The target is a KTSC domain-containing protein from a Bacillota bacterium.

Target sequence: MNVMYSVEDFFVRIRQDAGKLKVTVWNSVGDKVVSDYVSAASLDKVWNNISKASSEAVVESIKERMK

Starting antibody Fv, with each chain numbered sequentially: VH: QVQLQQSGAELVRPGTSVKVSCKASGYSLNSPFYEWIKQRPGQGLEWIGVINLNKGVRNYNEKFRVKATLTADKSSSTAYMQLSSLTSDDSAVYFCARDKLKYWGQGTLVTVSA VL: DIVMTQAAPSVPVTPGESVSISCRSSKSLLLSKNNNSLFWFLQRPGQSPQVLIYRASNRASGVPDRFSGSGSGTAFTLRISRVEAEDVGVYYCMQDYQFPYTFGSGTRLEIK

Folding the sequences together gives this model.
């Protein structure tokens, strides 16, 4: 998987990196606010950290594309 | 009410560069993203890329990554697109758009003529 | 890249009749139930494109209810009932599921 898209005023990139999914999120001013690995097995704490750095809509968009 | 005003038509020679501007008004509460679209005469629409007005990440259609350079000036609410090494294939109307293509500028005709 | 296909380059119609314009994508645009990343635009002669339909089935503000969108996944339809002269132009579908955004080749609506 190697996709990039926008959600609200965020840019999101999801790419497969060495058998994992790396998620990068840029905010409205262009700062990289997320640079983390995720999977279907990721704990709620990981998703909550991404949500706080960005938004729930961003988390939902990542989860939807992992299906 | 959002308005996007683009710079005027350009007649240029092959091998040169051109810079098209897109100034927004009435959008200070809106998304910071400008998008650019190409339309060759009698042909369809091609998405060139997007830029964050606030000095953000630029995302290009790979087809245009070398051809187009997107920049922005936050103080004037103006986005720019520079097209380099112009050929006849670059002759087209170029649109800027905002708010996920909801608001469109009037278009800028670029004509590349030997 | 997601390829968007509009098989009909033009569709002739008699004023007052209905017409349907088809669009297919090379990848599913479904994000969730009844939520597809698909736009329909109309470009009237000499004008910039205007949004008619977003998320496959939602009319943009100010668009008459004789325009309706349907479909899901990889197949989508724009229906125009009671076609009027002002509807003349080229209709484009576009996906915003992922970058680069891609358009169909367009379908020209022609009044007989």

The structures and changes in binding described here are all computed, and none has been measured.

## Mutant 1

The edits are heavy Ser31→Thr and heavy Asn59→Gly. In the parent, here the starting design, Ser31 grazes target Asp9 and Asn59 rests against target Met4. The mutant comes out behind in the prediction and has no reliable docked structure. Glycine leaves no side chain to meet Met4, a plausible cost, though either edit could be responsible.

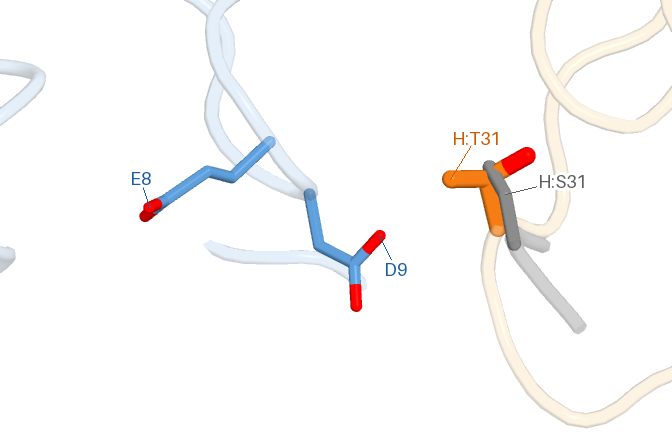
Heavy Ser31→Thr near target Glu8 and Asp9, with the old side chain gray, the new one orange and target residues blue. Each close-up shows one of several predicted models, with close polar atoms joined by dashes; some don't hold up in repeat predictions, and the text doesn't count them.

## Mutant 2

Heavy Asn52→Tyr replaces a hydrogen-bond partner of the target Ser28 backbone, while heavy Lys55→Thr changes a residue that brushes target Val29 and Gly30. Predicted affinity decreases. The pose is uncertain, but tyrosine may be too bulky beside this target loop.

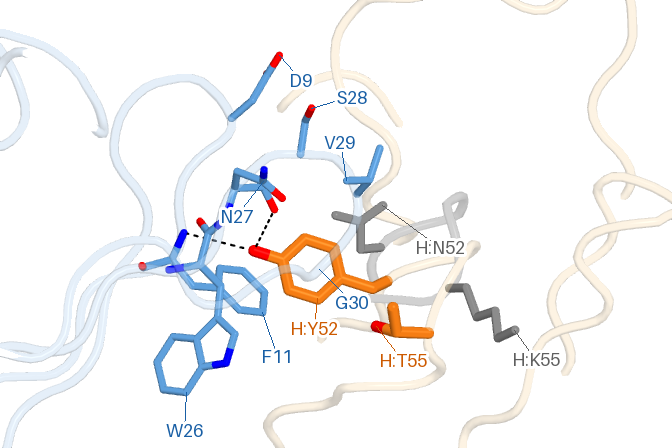
Heavy Asn52→Tyr and Lys55→Thr beside target Trp26 through Gly30.

## Mutant 3

This mutant combines heavy Asn59→Trp, light Leu31→Lys and light Phe99→Lys. Asn59 contacts target Met4, and Leu31 skims target Glu64 and Arg65. Phe99 lies against target Met4, Tyr5 and Phe11 and makes a backbone-to-backbone hydrogen bond with Met4. The combination ranks lower, with no trustworthy pose. Burying a lysine's charge among those nonpolar side chains is one likely penalty.

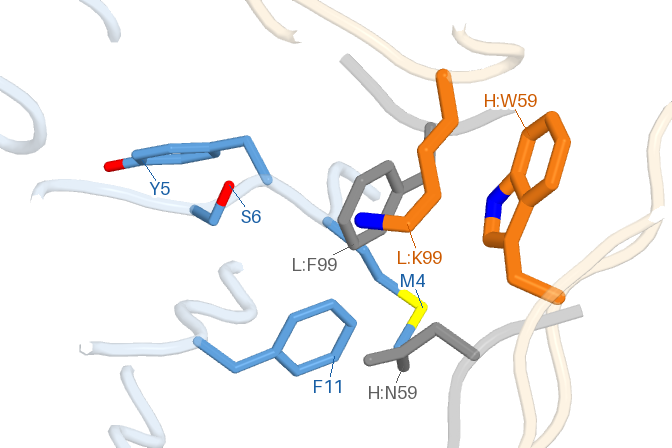
Light Phe99→Lys and heavy Asn59→Trp near target Met4, Tyr5 and Phe11.

## Mutant 4

Heavy Pro32→Glu alters a CDR-H1 residue lying against target Asp9 and Ser28, and light Tyr101→Arg alters one hydrogen-bonded to target Ser6. The pair is predicted to strengthen binding, and this mutant becomes the parent.

Glu32 forms a backbone-to-backbone hydrogen bond with Ser28, while Arg101 only grazes Ser6. Heavy Asn52 and Asn54 lose their bonds to Ser28, Asn54 bonds to the target Val29 backbone instead, and heavy Lys100 reaches the target Glu8 backbone. Unlike proline, glutamate has a backbone NH and more freedom to bend, which may permit this rearrangement, although neither edit is tested alone.

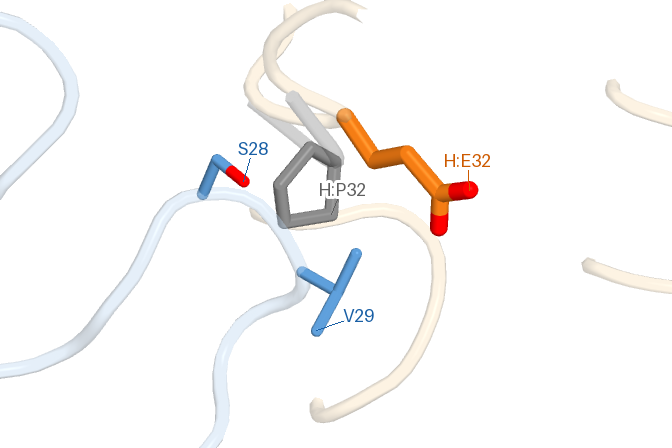
Heavy Pro32→Glu near target Ser28 and Val29, with the old binder laid onto the new pose.

## Mutant 5

The single edit heavy Lys100→Phe changes the CDR-H3 residue that hydrogen-bonds to the target Glu8 backbone. It is computed to be unfavorable, and the placement of the antibody is unclear. Phenylalanine probably suits this acidic loop poorly, offering neither positive charge nor a side-chain hydrogen-bond donor.

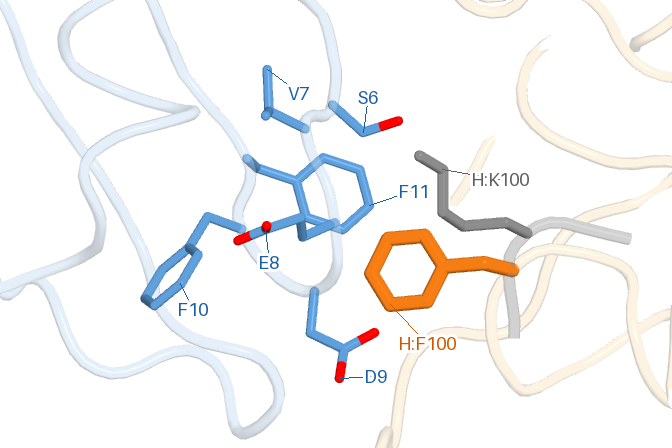
Heavy Lys100→Phe beside target Ser6 through Phe11.

## Mutant 6

Heavy Val57→Met comes with light Phe99→Leu. Val57 touches target Trp26, and Phe99 sits against target Met4, Tyr5 and Phe11. Predicted affinity increases, and both edits pass into the new parent.

Met57 spans Met4, Phe11 and Trp26. Leu99 gives up Tyr5 but keeps the other two contacts and the backbone bond to Met4, while heavy Lys100 loses its bond to target Glu8. A long, flexible methionine beside a smaller leucine may fill this hydrophobic patch more snugly, though their contributions cannot be separated.

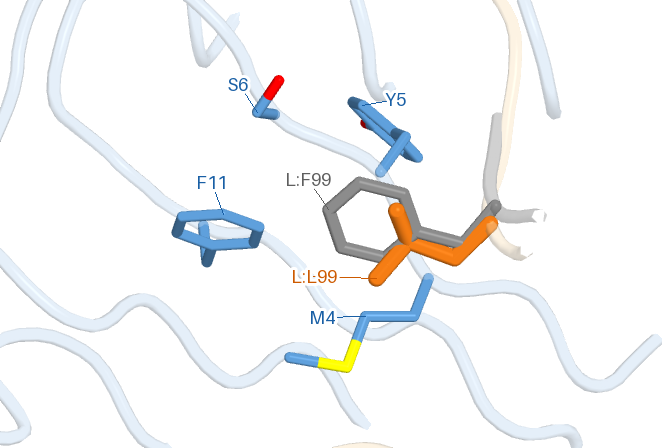
Light Phe99→Leu near target Met4, Tyr5 and Phe11.

## Mutant 7

The edits are heavy Glu35→Met, light Tyr97→Gln and light Gln98→Met. Glu35 lightly touches target Phe11, Tyr97 leans on target Arg65 and shares a backbone hydrogen bond with it, and Gln98 contacts target Val3. The mutant falls far behind in the prediction. Losing the ring against Arg65 may matter, but with no dependable pose the cause stays open.

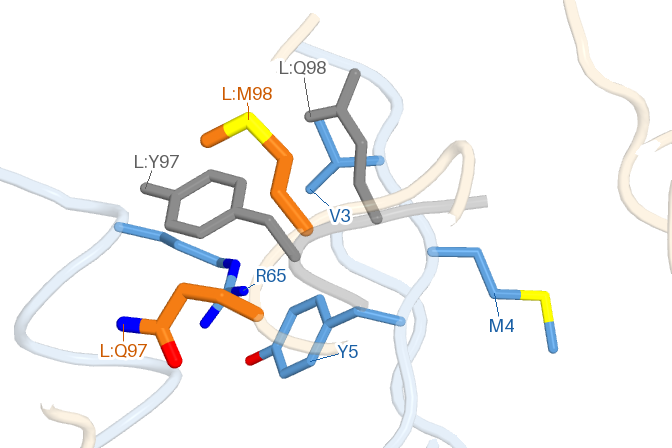
Light Tyr97→Gln and Gln98→Met near target Val3 and Arg65.

## Mutant 8

Heavy Phe33→Lys replaces a ring lying on target Phe11 and Ser28, and heavy Glu35→Gln changes a marginal contact with Phe11. Predicted affinity drops sharply, and the docking is unresolved. Lysine is probably a poor substitute for a flat aromatic face against Phe11.

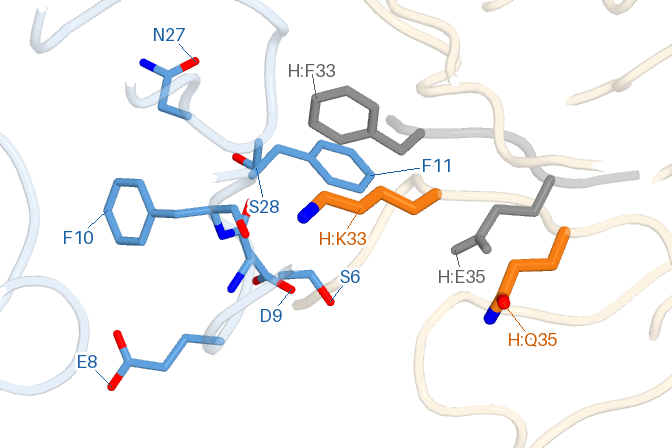
Heavy Phe33→Lys and Glu35→Gln near target Phe11 and Ser28.

## Mutant 9

Here heavy Phe33→Leu joins heavy Lys100→Asp and light Leu99→Pro. Phe33 covers target Phe11 and Ser28, Lys100 skirts target Ser6 through Glu8, and Leu99 contacts target Phe11 and Met4, bonding to the latter's backbone. The mutant ranks far lower, without a credible pose. Each edit has a possible cost: leucine lacks the ring, aspartate brings negative charge toward an acidic loop, and proline has no backbone NH to donate.

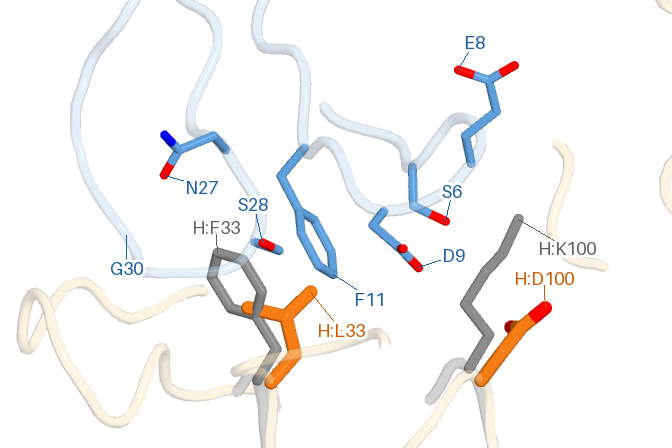
Heavy Phe33→Leu and Lys100→Asp near target Glu8, Asp9 and Phe11, with the mutant laid onto the parent's pose.

## Mutant 10

Heavy Lys100→Phe returns, now in a parent whose lysine only brushes target Ser6, Val7 and Glu8. The edit is predicted to weaken binding. The ring settles against target Ser6, Asp9 and Phe11, but elsewhere heavy Lys55 loses target Gly30 and light Gln98 loses target Val3. The new packing apparently fails to make up for removing a positive charge near Glu8 and Asp9.

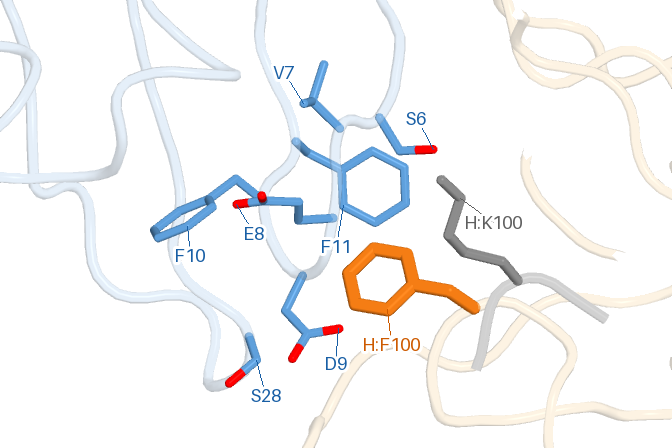
Heavy Lys100→Phe near target Ser6, Glu8, Asp9 and Phe11.

## Mutant 11

This mutant carries heavy Phe33→Tyr, heavy Lys100→His and light Arg101→Leu. Phe33 rests on target Phe11 and Ser28, Lys100 grazes target Ser6 through Glu8, and Arg101 hydrogen-bonds to Ser6 in this parent. The set is computed to be unfavorable. Tyr33 adds a hydrogen bond to the target Asn27 backbone and His100 one to the Glu8 backbone, while Leu101 makes no lasting contact. Losing the Ser6 bond and two positive charges may outweigh those gains.

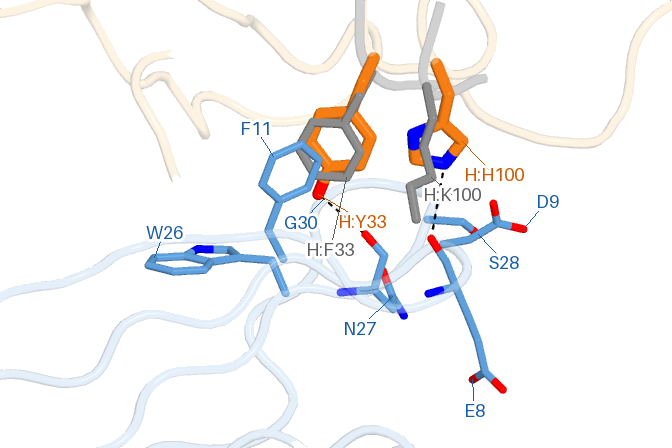
Heavy Phe33→Tyr and Lys100→His near target Glu8, Phe11 and Asn27.

## Mutant 12

Heavy Phe33→Tyr now appears alone, adding a hydroxyl to the ring that meets target Phe11 and Ser28. It comes out ahead in the prediction and is carried forward. Tyr33 retains both contacts and hydrogen-bonds to the target Asn27 backbone, so it likely gains a polar anchor at no cost in packing. This suggests that the loss in mutant 11 comes from one or both of its other edits.

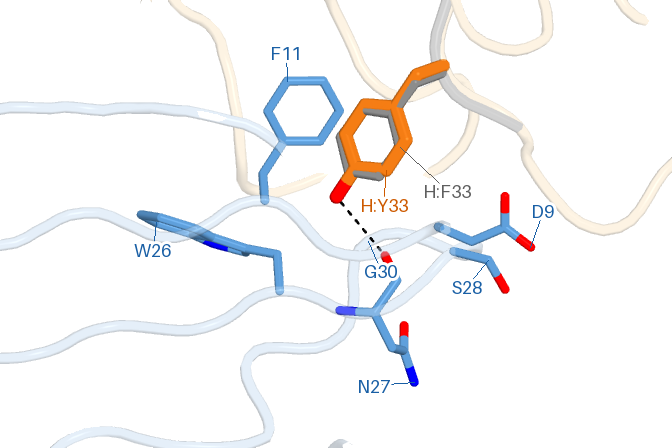
Heavy Phe33→Tyr near target Phe11, Asn27 and Ser28.

## Mutant 13

The edits are heavy Tyr33→Asn, heavy Asn52→Arg and light Leu99→Glu. Tyr33 engages target Phe11, Asn27 and Ser28, Asn52 sits against target Gly30, and Leu99 contacts target Met4 and Phe11. The trio is predicted to weaken binding greatly, and no firm pose emerges. Two nonpolar contacts with Phe11 turn polar at once, and arginine may crowd Gly30.

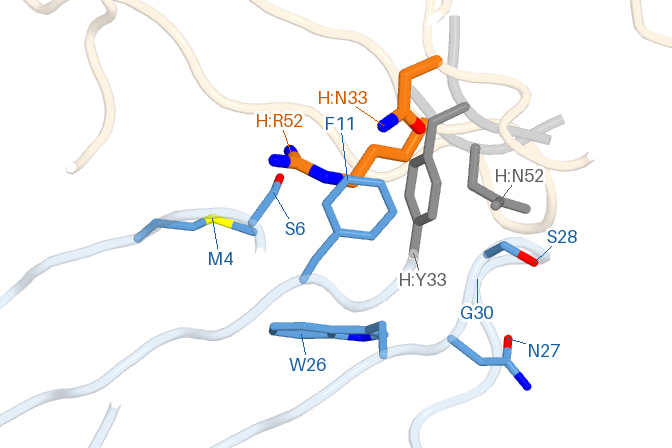
Heavy Tyr33→Asn and Asn52→Arg near target Phe11, Asn27, Ser28 and Gly30.

## Mutant 14

Light Leu30→Arg, Ser32→Thr and Asn36→Tyr all fall in CDR-L1. Leu30 just reaches target Glu64, and the other two have no stable target contact. Predicted affinity is essentially unchanged, so the parent stays. Arg30 forms a salt bridge with Glu64, Thr32 meets target Glu60 and Ser61, and Tyr36 remains out of contact. Repulsion between Arg30 and nearby target Lys67 may offset the gains.

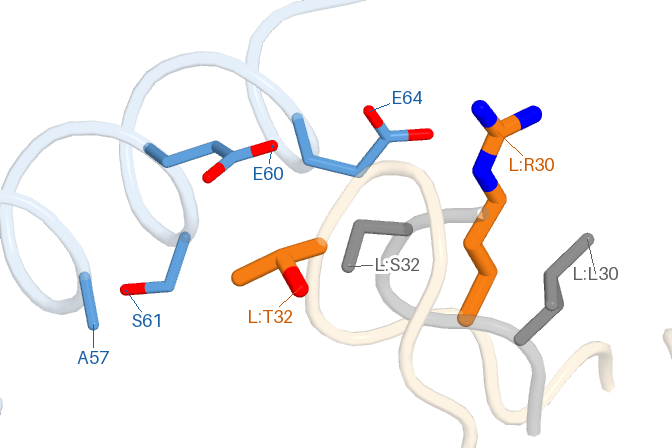
Light Ser32→Thr and Leu30→Arg near target Glu60, Ser61 and Glu64.

## Mutant 15

Heavy Gly56→Arg, at a CDR-H2 position with no persistent target contact, is paired with light Leu30→Arg at the fringe of target Glu64. The mutant ranks about level with the parent and is not kept. Arg56 makes a salt bridge with target Asp31, while Arg30 holds no contact this time. An exposed salt bridge may yield little, since water already solvates both charges well.

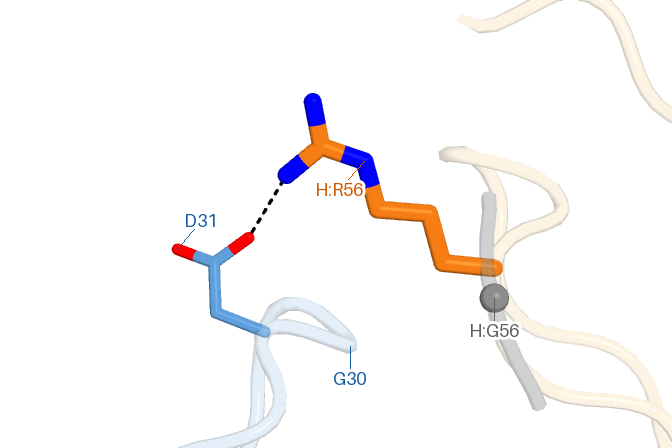
Heavy Gly56→Arg near target Gly30 and Asp31.

## Mutant 16

Heavy Asn52→Ala accompanies heavy Gly56→Arg and light Asn36→Tyr. Of the old residues, only Asn52 has a steady target contact, with Gly30. The combination is computed to be favorable and becomes the parent.

Ala52 only skims target Val29 and Gly30, and Tyr36 remains out of contact. Arg56 pairs with target Asp31 and adds a backbone hydrogen bond with target Trp26, while heavy Tyr33 and Asn54 close in on Gly30. The smaller alanine may let the loops nestle together. The other two edits each appear earlier in neutral mutants, which fits that reading without isolating the alanine.

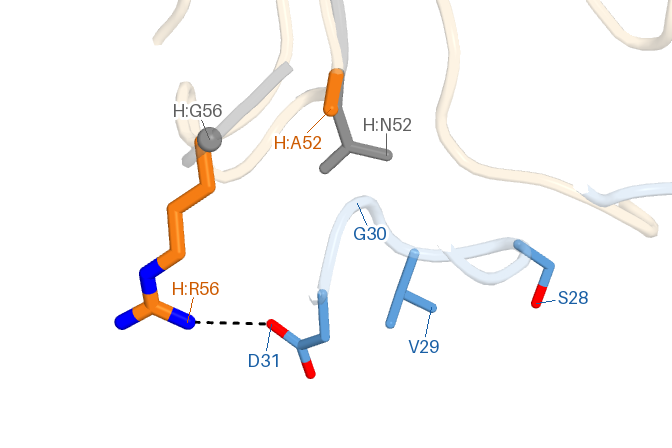
Heavy Asn52→Ala and Gly56→Arg beside target Ser28 through Asp31.

## What the target wants from a binder

The best design is mutant 16, which ranks far above the start and has a confidently predicted interface. It carries heavy Pro32→Glu, Phe33→Tyr, Asn52→Ala, Gly56→Arg and Val57→Met, with light Asn36→Tyr, Phe99→Leu and Tyr101→Arg.

Final sequence: VH: QVQLQQSGAELVRPGTSVKVSCKASGYSLNSEYYEWIKQRPGQGLEWIGVIALNKRMRNYNEKFRVKATLTADKSSSTAYMQLSSLTSDDSAVYFCARDKLKYWGQGTLVTVSA VL: DIVMTQAAPSVPVTPGESVSISCRSSKSLLLSKNNYSLFWFLQRPGQSPQVLIYRASNRASGVPDRFSGSGSGTAFTLRISRVEAEDVGVYYCMQDYQLPRTFGSGTRLEIK

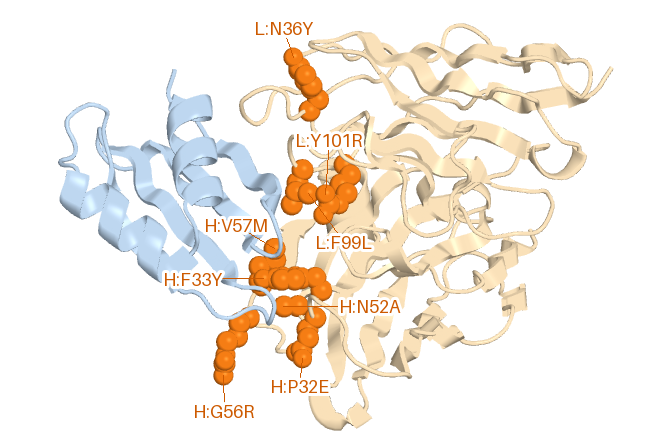
The whole final complex, with the target pale blue, the binder pale orange and side chains that differ from the start as orange spheres.

The predictions favor nonpolar cover for target Met4, Phe11 and Trp26, supplied by heavy Val50, heavy Met57, light Leu99 and the ring of heavy Tyr33. Tyr33, whose hydroxyl also reaches the target Asn27 backbone, is the only improvement shown in isolation.

Around this patch, they favor hydrogen bonds to the target's backbone: heavy Glu32 to Ser28, heavy Asn54 to Val29, heavy Lys100 to Glu8 and light Leu99 to Met4. Positive side chains appear to suit the acidic loops, with heavy Lys100 near target Glu8 and heavy Arg56 at target Asp31. A small residue seems to fit at heavy 52, while light Asp96 bonds to target Ser6 and light Tyr97 holds target Arg65.

The predictions disfavor phenylalanine at heavy 100. With less certainty, since these edits come in groups, they also argue against losing the ring at heavy 33, bulk at heavy 52, and charge or proline at light 99. Added contacts with the target helix around Glu60 and Glu64 bring no clear predicted gain.